# A Minibinder Against a Helix-Turn-Helix Regulator from Deinococcus

The surface covered by the binder was a largely helical patch on a helix-turn-helix transcriptional regulator from Deinococcus. It presented several arginines, a tryptophan and a leucine, interspersed with glutamates and neutral polar side chains.

Target sequence: MPRPRKTPLPKEASASRLKFAGQLRAERRRQGLTLEDLAERSGLTWSYISQVERGIRNISIDNQDALARGLGVELRDLL

Starting minibinder, 69 residues: GPEGEELLSDEELERYVSMLADYVARHGMSPQRAFIHLVDEEDDEFAGALEAHEQQILRTHDRRVRAAQ

In silico complex, binder last:
Amino acid sequence: MPRPRKTPLPKEASASRLKFAGQLRAERRRQGLTLEDLAERSGLTWSYISQVERGIRNISIDNQDALARGLGVELRDLL
Amino acid sequence: GPEGEELLSDEELERYVSMLADYVARHGMSPQRAFIHLVDEEDDEFAGALEAHEQQILRTHDRRVRAAQ
Repeated sequence: MPRPRKTPLPKEASASRLKFAGQLRAERRRQGLTLEDLAERSGLTWSYISQVERGIRNISIDNQDALARGLGVELRDLL
Repeated sequence: GPEGEELLSDEELERYVSMLADYVARHGMSPQRAFIHLVDEEDDEFAGALEAHEQQILRTHDRRVRAAQ
């Protein structure tokens, strides 16, 4: 068979995306916050945060900053 | 290719809607809020399945509740 037709695939998660995802979830859960709590604090939706924490969503630097501020930590602490 | 969303079987849908209804009953919170807790409490793979079918699950629960009133 010839090579399959090229289809755009989701880009593999970078090490930085995975690190942020894991650190974000760990810190949120350490503080006892629900996804809804962090959503309210950050101005992002709970669904967006869930996808970020599972490492399946690329996120802008501004959204990373909003999440860090919602947790009351510095962004570098999540990288 | 066409949207390749995985559709829930009737059995899966019944299971997820029952889990949601049980959570609502045990905790006395809205179905929307209960759904968020289910997603957060489950392992990543199951949570992903719940989130991918959020509207189907919530609408089915709502129809069931309305039918019971």

All structures and binding outcomes described here were computed, and only experiments could confirm them. Every replacement was made in the binder, and each mutant was compared with its parent, the best design up to that point.

## 1. R33K and D40I

The double mutant R33K/D40I was predicted to bind far worse. In the parent, Arg33 formed a salt bridge with target Glu36, while Asp40 paired with target Arg28 and Arg29 and rested against target Leu35. The mutant could not be placed reliably. Burying isoleucine beside unpaired arginines was a plausible cost, but the effects of the two replacements could not be separated.

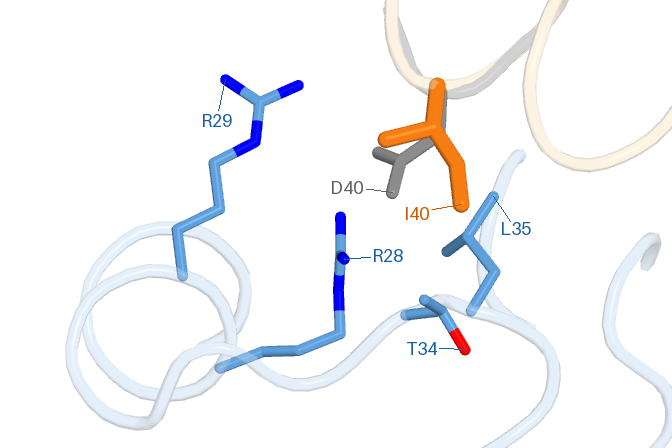
D40I overlaid on the parent's pose, with the old side chain in gray, the new one in orange, and target Arg28, Arg29, Thr34 and Leu35 in blue. Each close-up shows one of several predicted models, with close polar atoms joined by dashes; some don't hold up in repeat predictions, and the text doesn't count them.

## 2. F35L

Predicted binding was essentially unchanged by F35L, and the parent was kept. Leucine lay against target Trp46 as phenylalanine had, although binder Glu51 lost its hydrogen bond to target Ser50. This hydrophobic contact apparently did not require an aromatic ring.

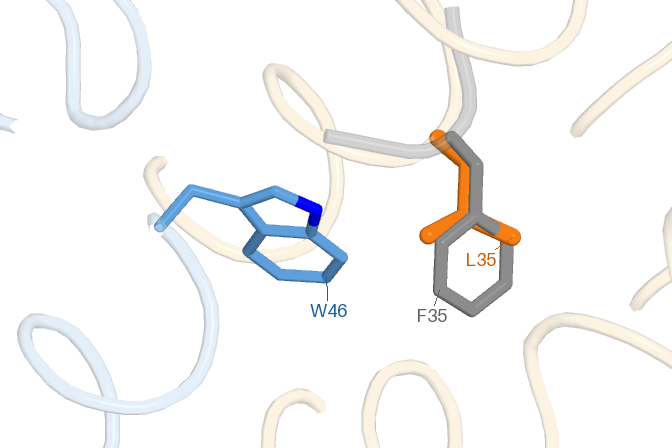
F35L beside target Trp46.

## 3. E51W

E51W was expected to reduce affinity and was discarded. Binder Glu51 had made hydrogen bonds to target Ser47 and Ser50 and a salt bridge to target Arg54. A bulky, neutral indole could not reproduce that network, though the mutant gave no dependable pose to show what it did instead.

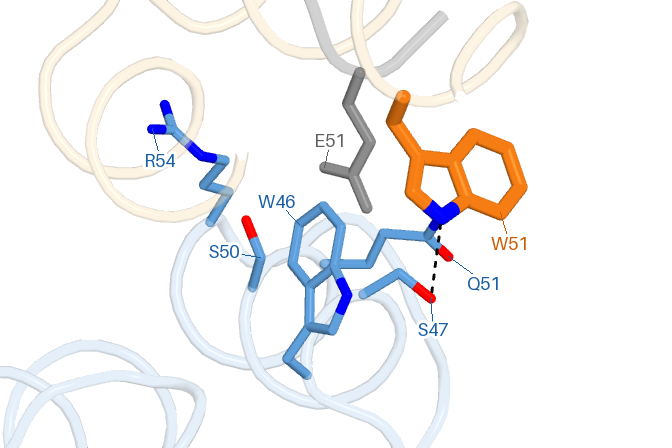
E51W with target Trp46, Ser47, Ser50, Gln51 and Arg54.

## 4. G48Y

The G48Y mutant was predicted to bind about as well as the parent and was not adopted. Glycine had only grazed target Arg54, whereas tyrosine lay against target Leu9, Arg54 and Ile56. The binder shifted, gaining a backbone hydrogen bond from Val39 to target Arg54 and bonds from Asp40 to target Arg25. It lost the Asp40 backbone bond to target Arg29 and the Glu51 salt bridge to target Arg54, so gains and losses may have cancelled.

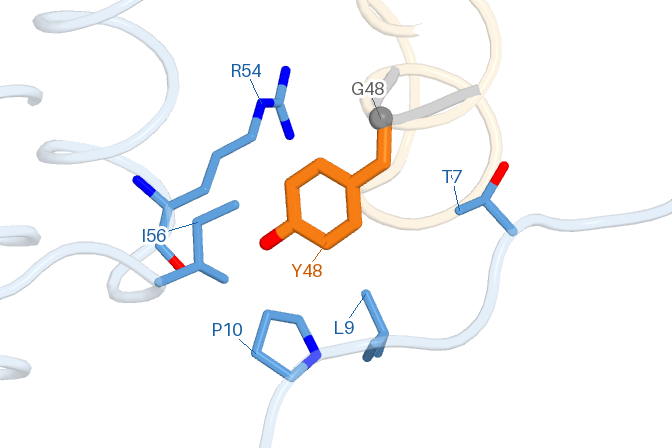
G48Y near target Leu9, Arg54 and Ile56, with the parent overlaid on the new pose.

## 5. H37R

H37R was predicted to stabilize the complex, and this mutant became the parent. Histidine had scarcely reached target Thr34. The longer arginine packed against it and formed a salt bridge with target Glu36, suggesting that reach and a dependable positive charge both suited this acidic spot.

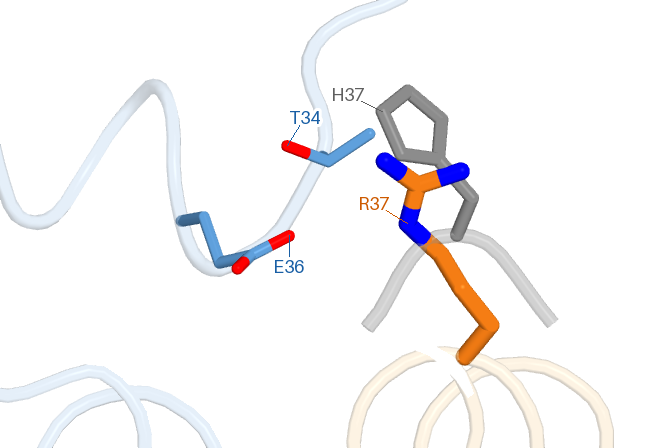
H37R with target Thr34 and Glu36.

## 6. E51L

With E51L, predicted binding was stronger, and the replacement was carried forward. Glutamate had contacted target Trp46 and bonded to target Ser47, Ser50, Gln51 and Arg54; leucine kept only the Trp46 contact. Elsewhere, target Arg25 traded its salt bridge with binder Asp44 for a salt bridge and a backbone hydrogen bond with binder Asp40, and binder Glu42 gained a backbone bond to target Arg54. Polar contacts must repay the cost of shedding water, so nonpolar packing, together with these rearrangements, may have been the better bargain.

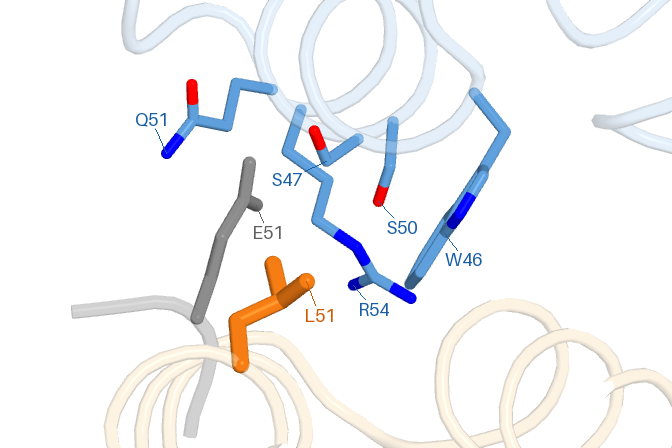
E51L among target Trp46, Ser47, Ser50, Gln51 and Arg54.

## 7. E6R and D44L

Together, E6R and D44L weakened predicted binding, and neither was kept. Binder position 6, in a loop, made no lasting target contact in either form. Binder Asp44 had formed a salt bridge with target Arg54, whereas leucine packed against target Arg54 and Ile56. The lost charge pair was a possible cause, but neither replacement was tested alone.

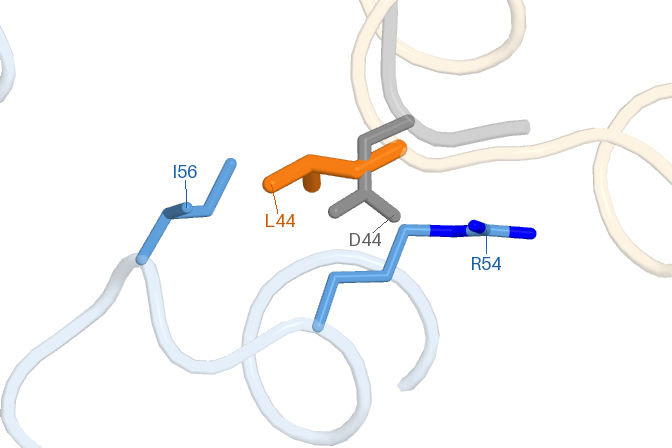
D44L next to target Arg54 and Ile56.

## 8. R33K and E54A

The R33K/E54A mutant was predicted to bind worse and was set aside. Lysine retained the charge of binder Arg33 but not its salt bridge to target Glu36, perhaps because it was shorter. Alanine gave up the marginal contact of binder Glu54 with target Trp46. Either change could have contributed.

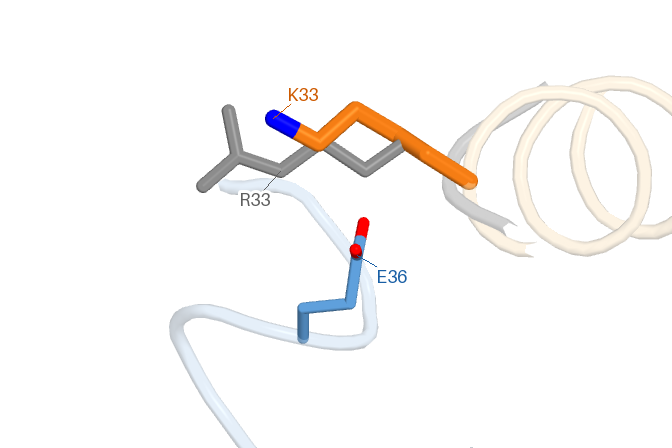
R33K opposite target Glu36.

## 9. R33N

R33N was expected to reduce affinity greatly, so the parent stood. The short, neutral asparagine only brushed target Glu36, where arginine had formed a salt bridge. This single replacement suggested that the charge pair mattered even with binder Arg37 engaging the same glutamate.

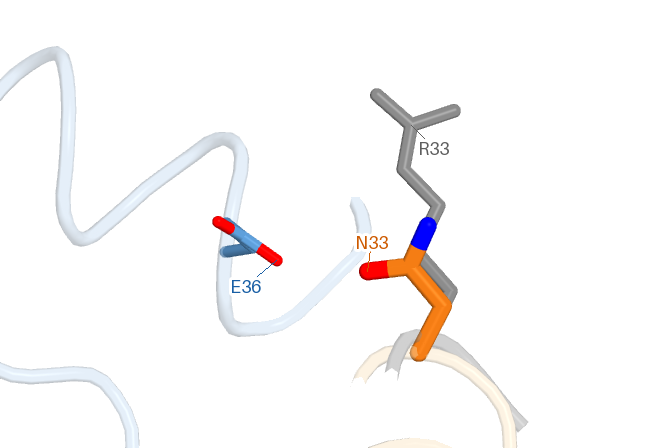
R33N opposite target Glu36.

## 10. I36M

Predicted binding fell sharply with I36M, which was rejected. Both side chains lay against target Leu35, Glu36 and Trp46, so the contacts did not explain the loss. The branched, less flexible isoleucine may have fitted this site more closely.

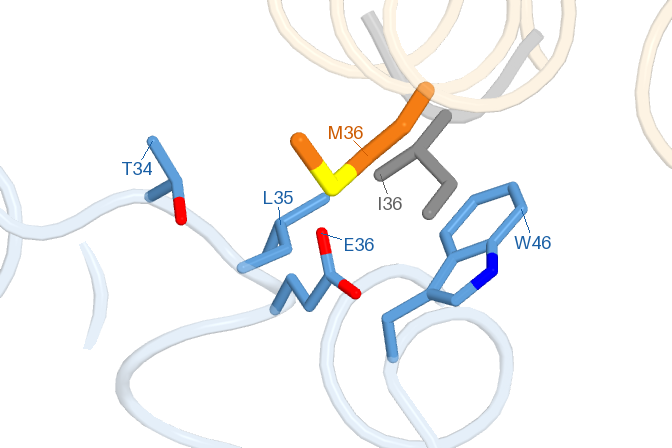
I36M with target Thr34, Leu35, Glu36 and Trp46.

## 11. L51W

L51W was predicted to destabilize the complex, and leucine stayed. Tryptophan leaned on target Gln51 in place of target Trp46, while binder Asp44 gained packing against target Arg54. Having fared worse than both glutamate and leucine, the indole was probably too large for this position.

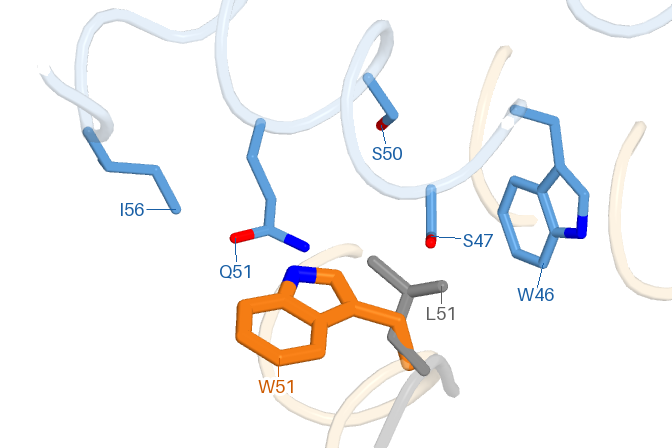
L51W with target Trp46, Ser47, Ser50, Gln51 and Ile56.

## 12. D40Y

The D40Y mutant was predicted to bind much worse and was dropped. Binder Asp40 had formed salt bridges with target Arg25, Arg28 and Arg29, despite the nearby negative charge of target Glu53. With tyrosine, no trustworthy binding arrangement emerged. A large, neutral ring presumably could not stand in for a compact carboxylate among the arginines.

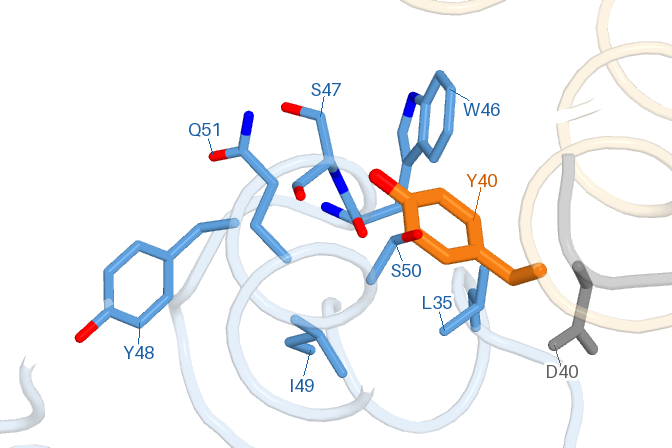
D40Y overlaid on the parent's pose, with target residues including Leu35, Trp46 and Ser50.

## 13. F35W

F35W greatly reduced predicted binding and was not retained. The new side chain still met target Trp46, and binder Asp44 gained packing against target Arg54, so no lost contact accounted for the result. Since leucine had been tolerated here, a size limit seemed plausible.

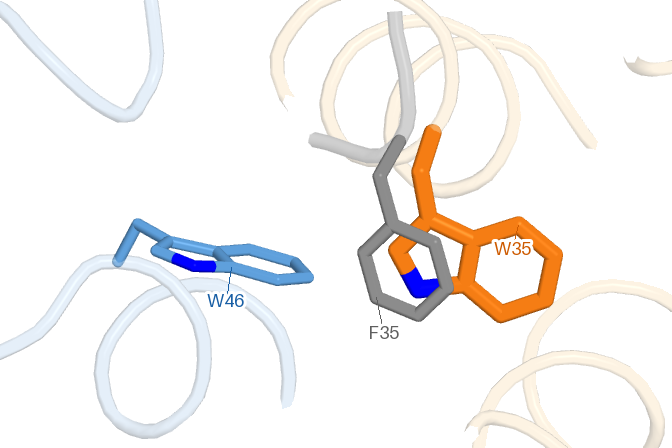
F35W beside target Trp46.

## 14. G1S and D43P

The combination of G1S and D43P improved predicted binding and supplied the next parent. Both lay in binder loops: position 1 had no stable target contact, and position 43 only skimmed target Arg54 before and after. The contacts offered no explanation, and neither replacement could be credited alone.

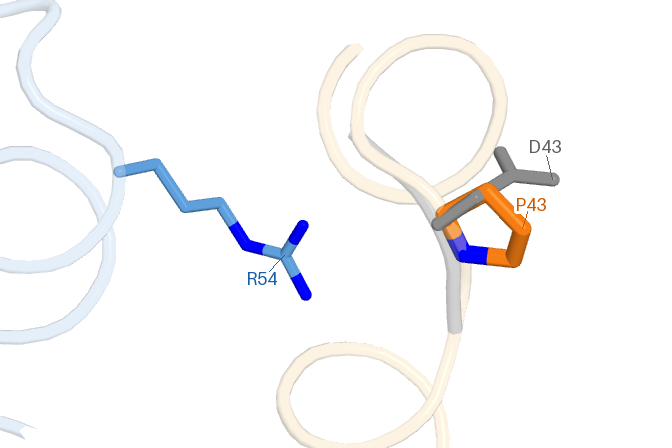
D43P near target Arg54.

## 15. L51D

L51D was predicted to destabilize the complex severely and was rejected. Leucine had rested on target Trp46 and Ser47, whereas aspartate formed a salt bridge with target Arg54. The binder moved, and its Val39, Asp40 and Glu42 all lost backbone hydrogen bonds to that arginine. The new charge pair apparently could not repay the lost packing and bonds.

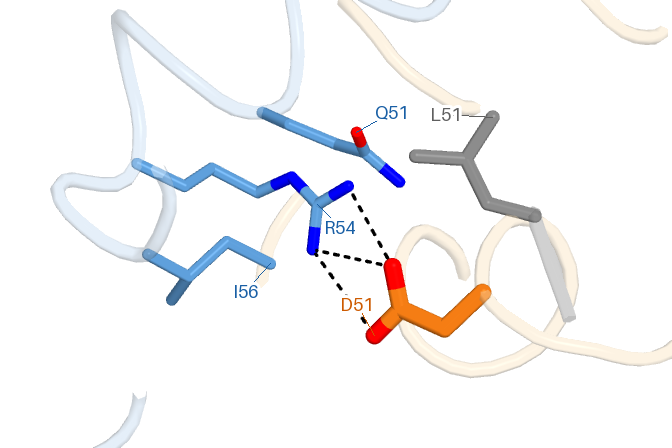
L51D near target Gln51, Arg54 and Ile56, with the parent overlaid on the new pose.

## 16. R37L

Predicted binding was weaker with R37L, so arginine remained. Leucine could not pair with target Glu36 and hardly reached target Thr34. The pose also changed, and binder Asp40 lost its backbone hydrogen bond to target Arg54. Like the comparison with histidine, this pointed to a preference for a long, positive side chain.

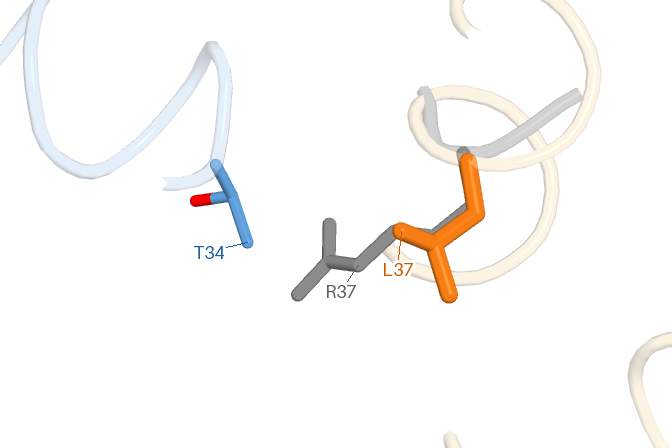
R37L near target Thr34, with the parent overlaid on the new pose.

## 17. D40S

D40S was expected to cause a large loss of affinity and was discarded. Serine lacked the charge with which binder Asp40 had engaged target Arg25, Arg28 and Arg29, and the mutant's position on the target was uncertain. Small and large neutral residues had both fared badly here, implicating charge more than size.

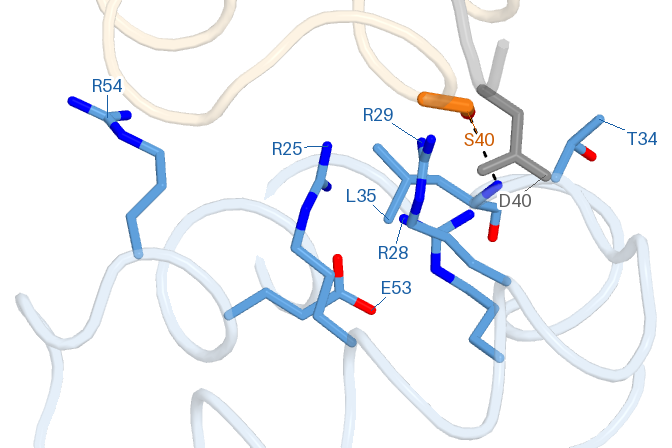
D40S with target residues including Arg25, Arg28, Arg29, Glu53 and Arg54.

## 18. P43R

P43R left predicted binding about the same, and proline was kept. Either residue made only glancing contact with target Arg54. The earlier gain from G1S/D43P therefore probably did not depend on proline's rigidity, although removal of the aspartate and the change at binder position 1 both remained possible causes.

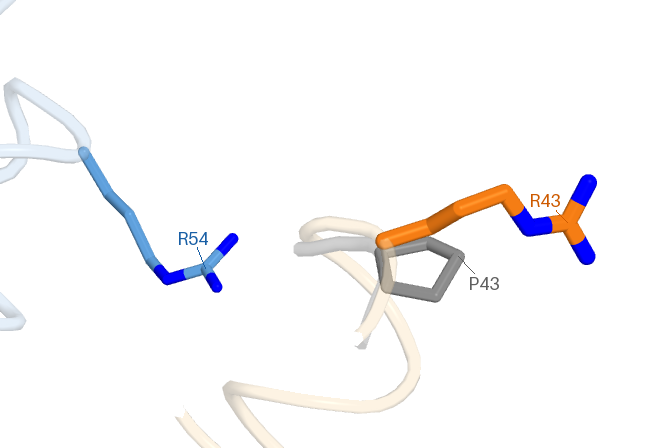
P43R near target Arg54.

## 19. F46I

F46I was expected to enhance affinity and was adopted. Neither side chain at this position in the binder's third helix made lasting contact with the target, and binder Leu51 lost its packing against target Ser47. The contacts did not explain the gain, which might have arisen within the binder itself.

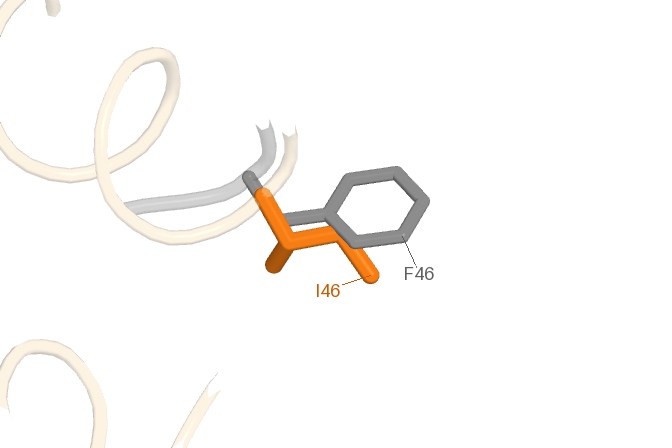
F46I, with no target residue close enough to be drawn.

## The resulting design

The F46I mutant was the best design overall. It carried G1S, H37R, D43P, F46I and E51L, had a confidently modelled interface, and was predicted to bind far better than the starting design.

Final sequence: SPEGEELLSDEELERYVSMLADYVARHGMSPQRAFIRLVDEEPDEIAGALLAHEQQILRTHDRRVRAAQ

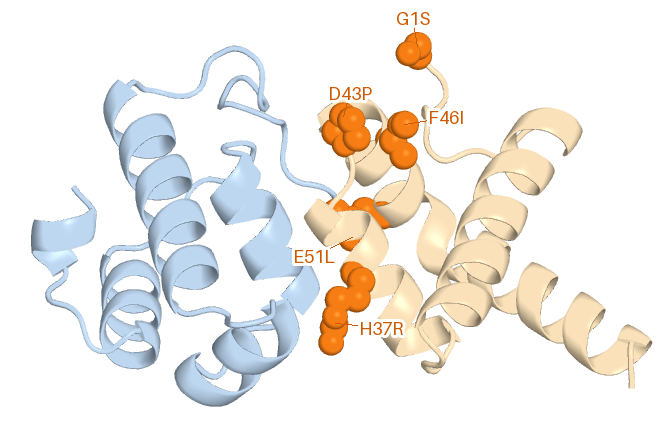
The whole final complex, with the target in pale blue, the binder in pale orange, and side chains that differ from the start as orange spheres.

## What the predictions favored

The binder's second helix carried most of the interface. The predictions favored aspartate at binder position 40, facing target Arg25, Arg28 and Arg29, and arginine at binder positions 33 and 37, near target Glu36, although Arg33 was not among the final model's contacts. Binder Val39, Asp40 and Glu42 held target Arg54 through backbone hydrogen bonds, supported by a salt bridge from binder Asp44.

Around target Trp46, the predictions favored nonpolar binder side chains of moderate size: phenylalanine or leucine at 35, isoleucine at 36 and leucine at 51, alongside the unvaried Val39. Isoleucine was also preferred to phenylalanine at binder position 46, which lacked a steady target contact. The binder changes to avoid were neutral residues at 40, loss of arginine at 33 or 37, methionine at 36, tryptophan at 35 or 51, and aspartate at 51, even though it formed a salt bridge.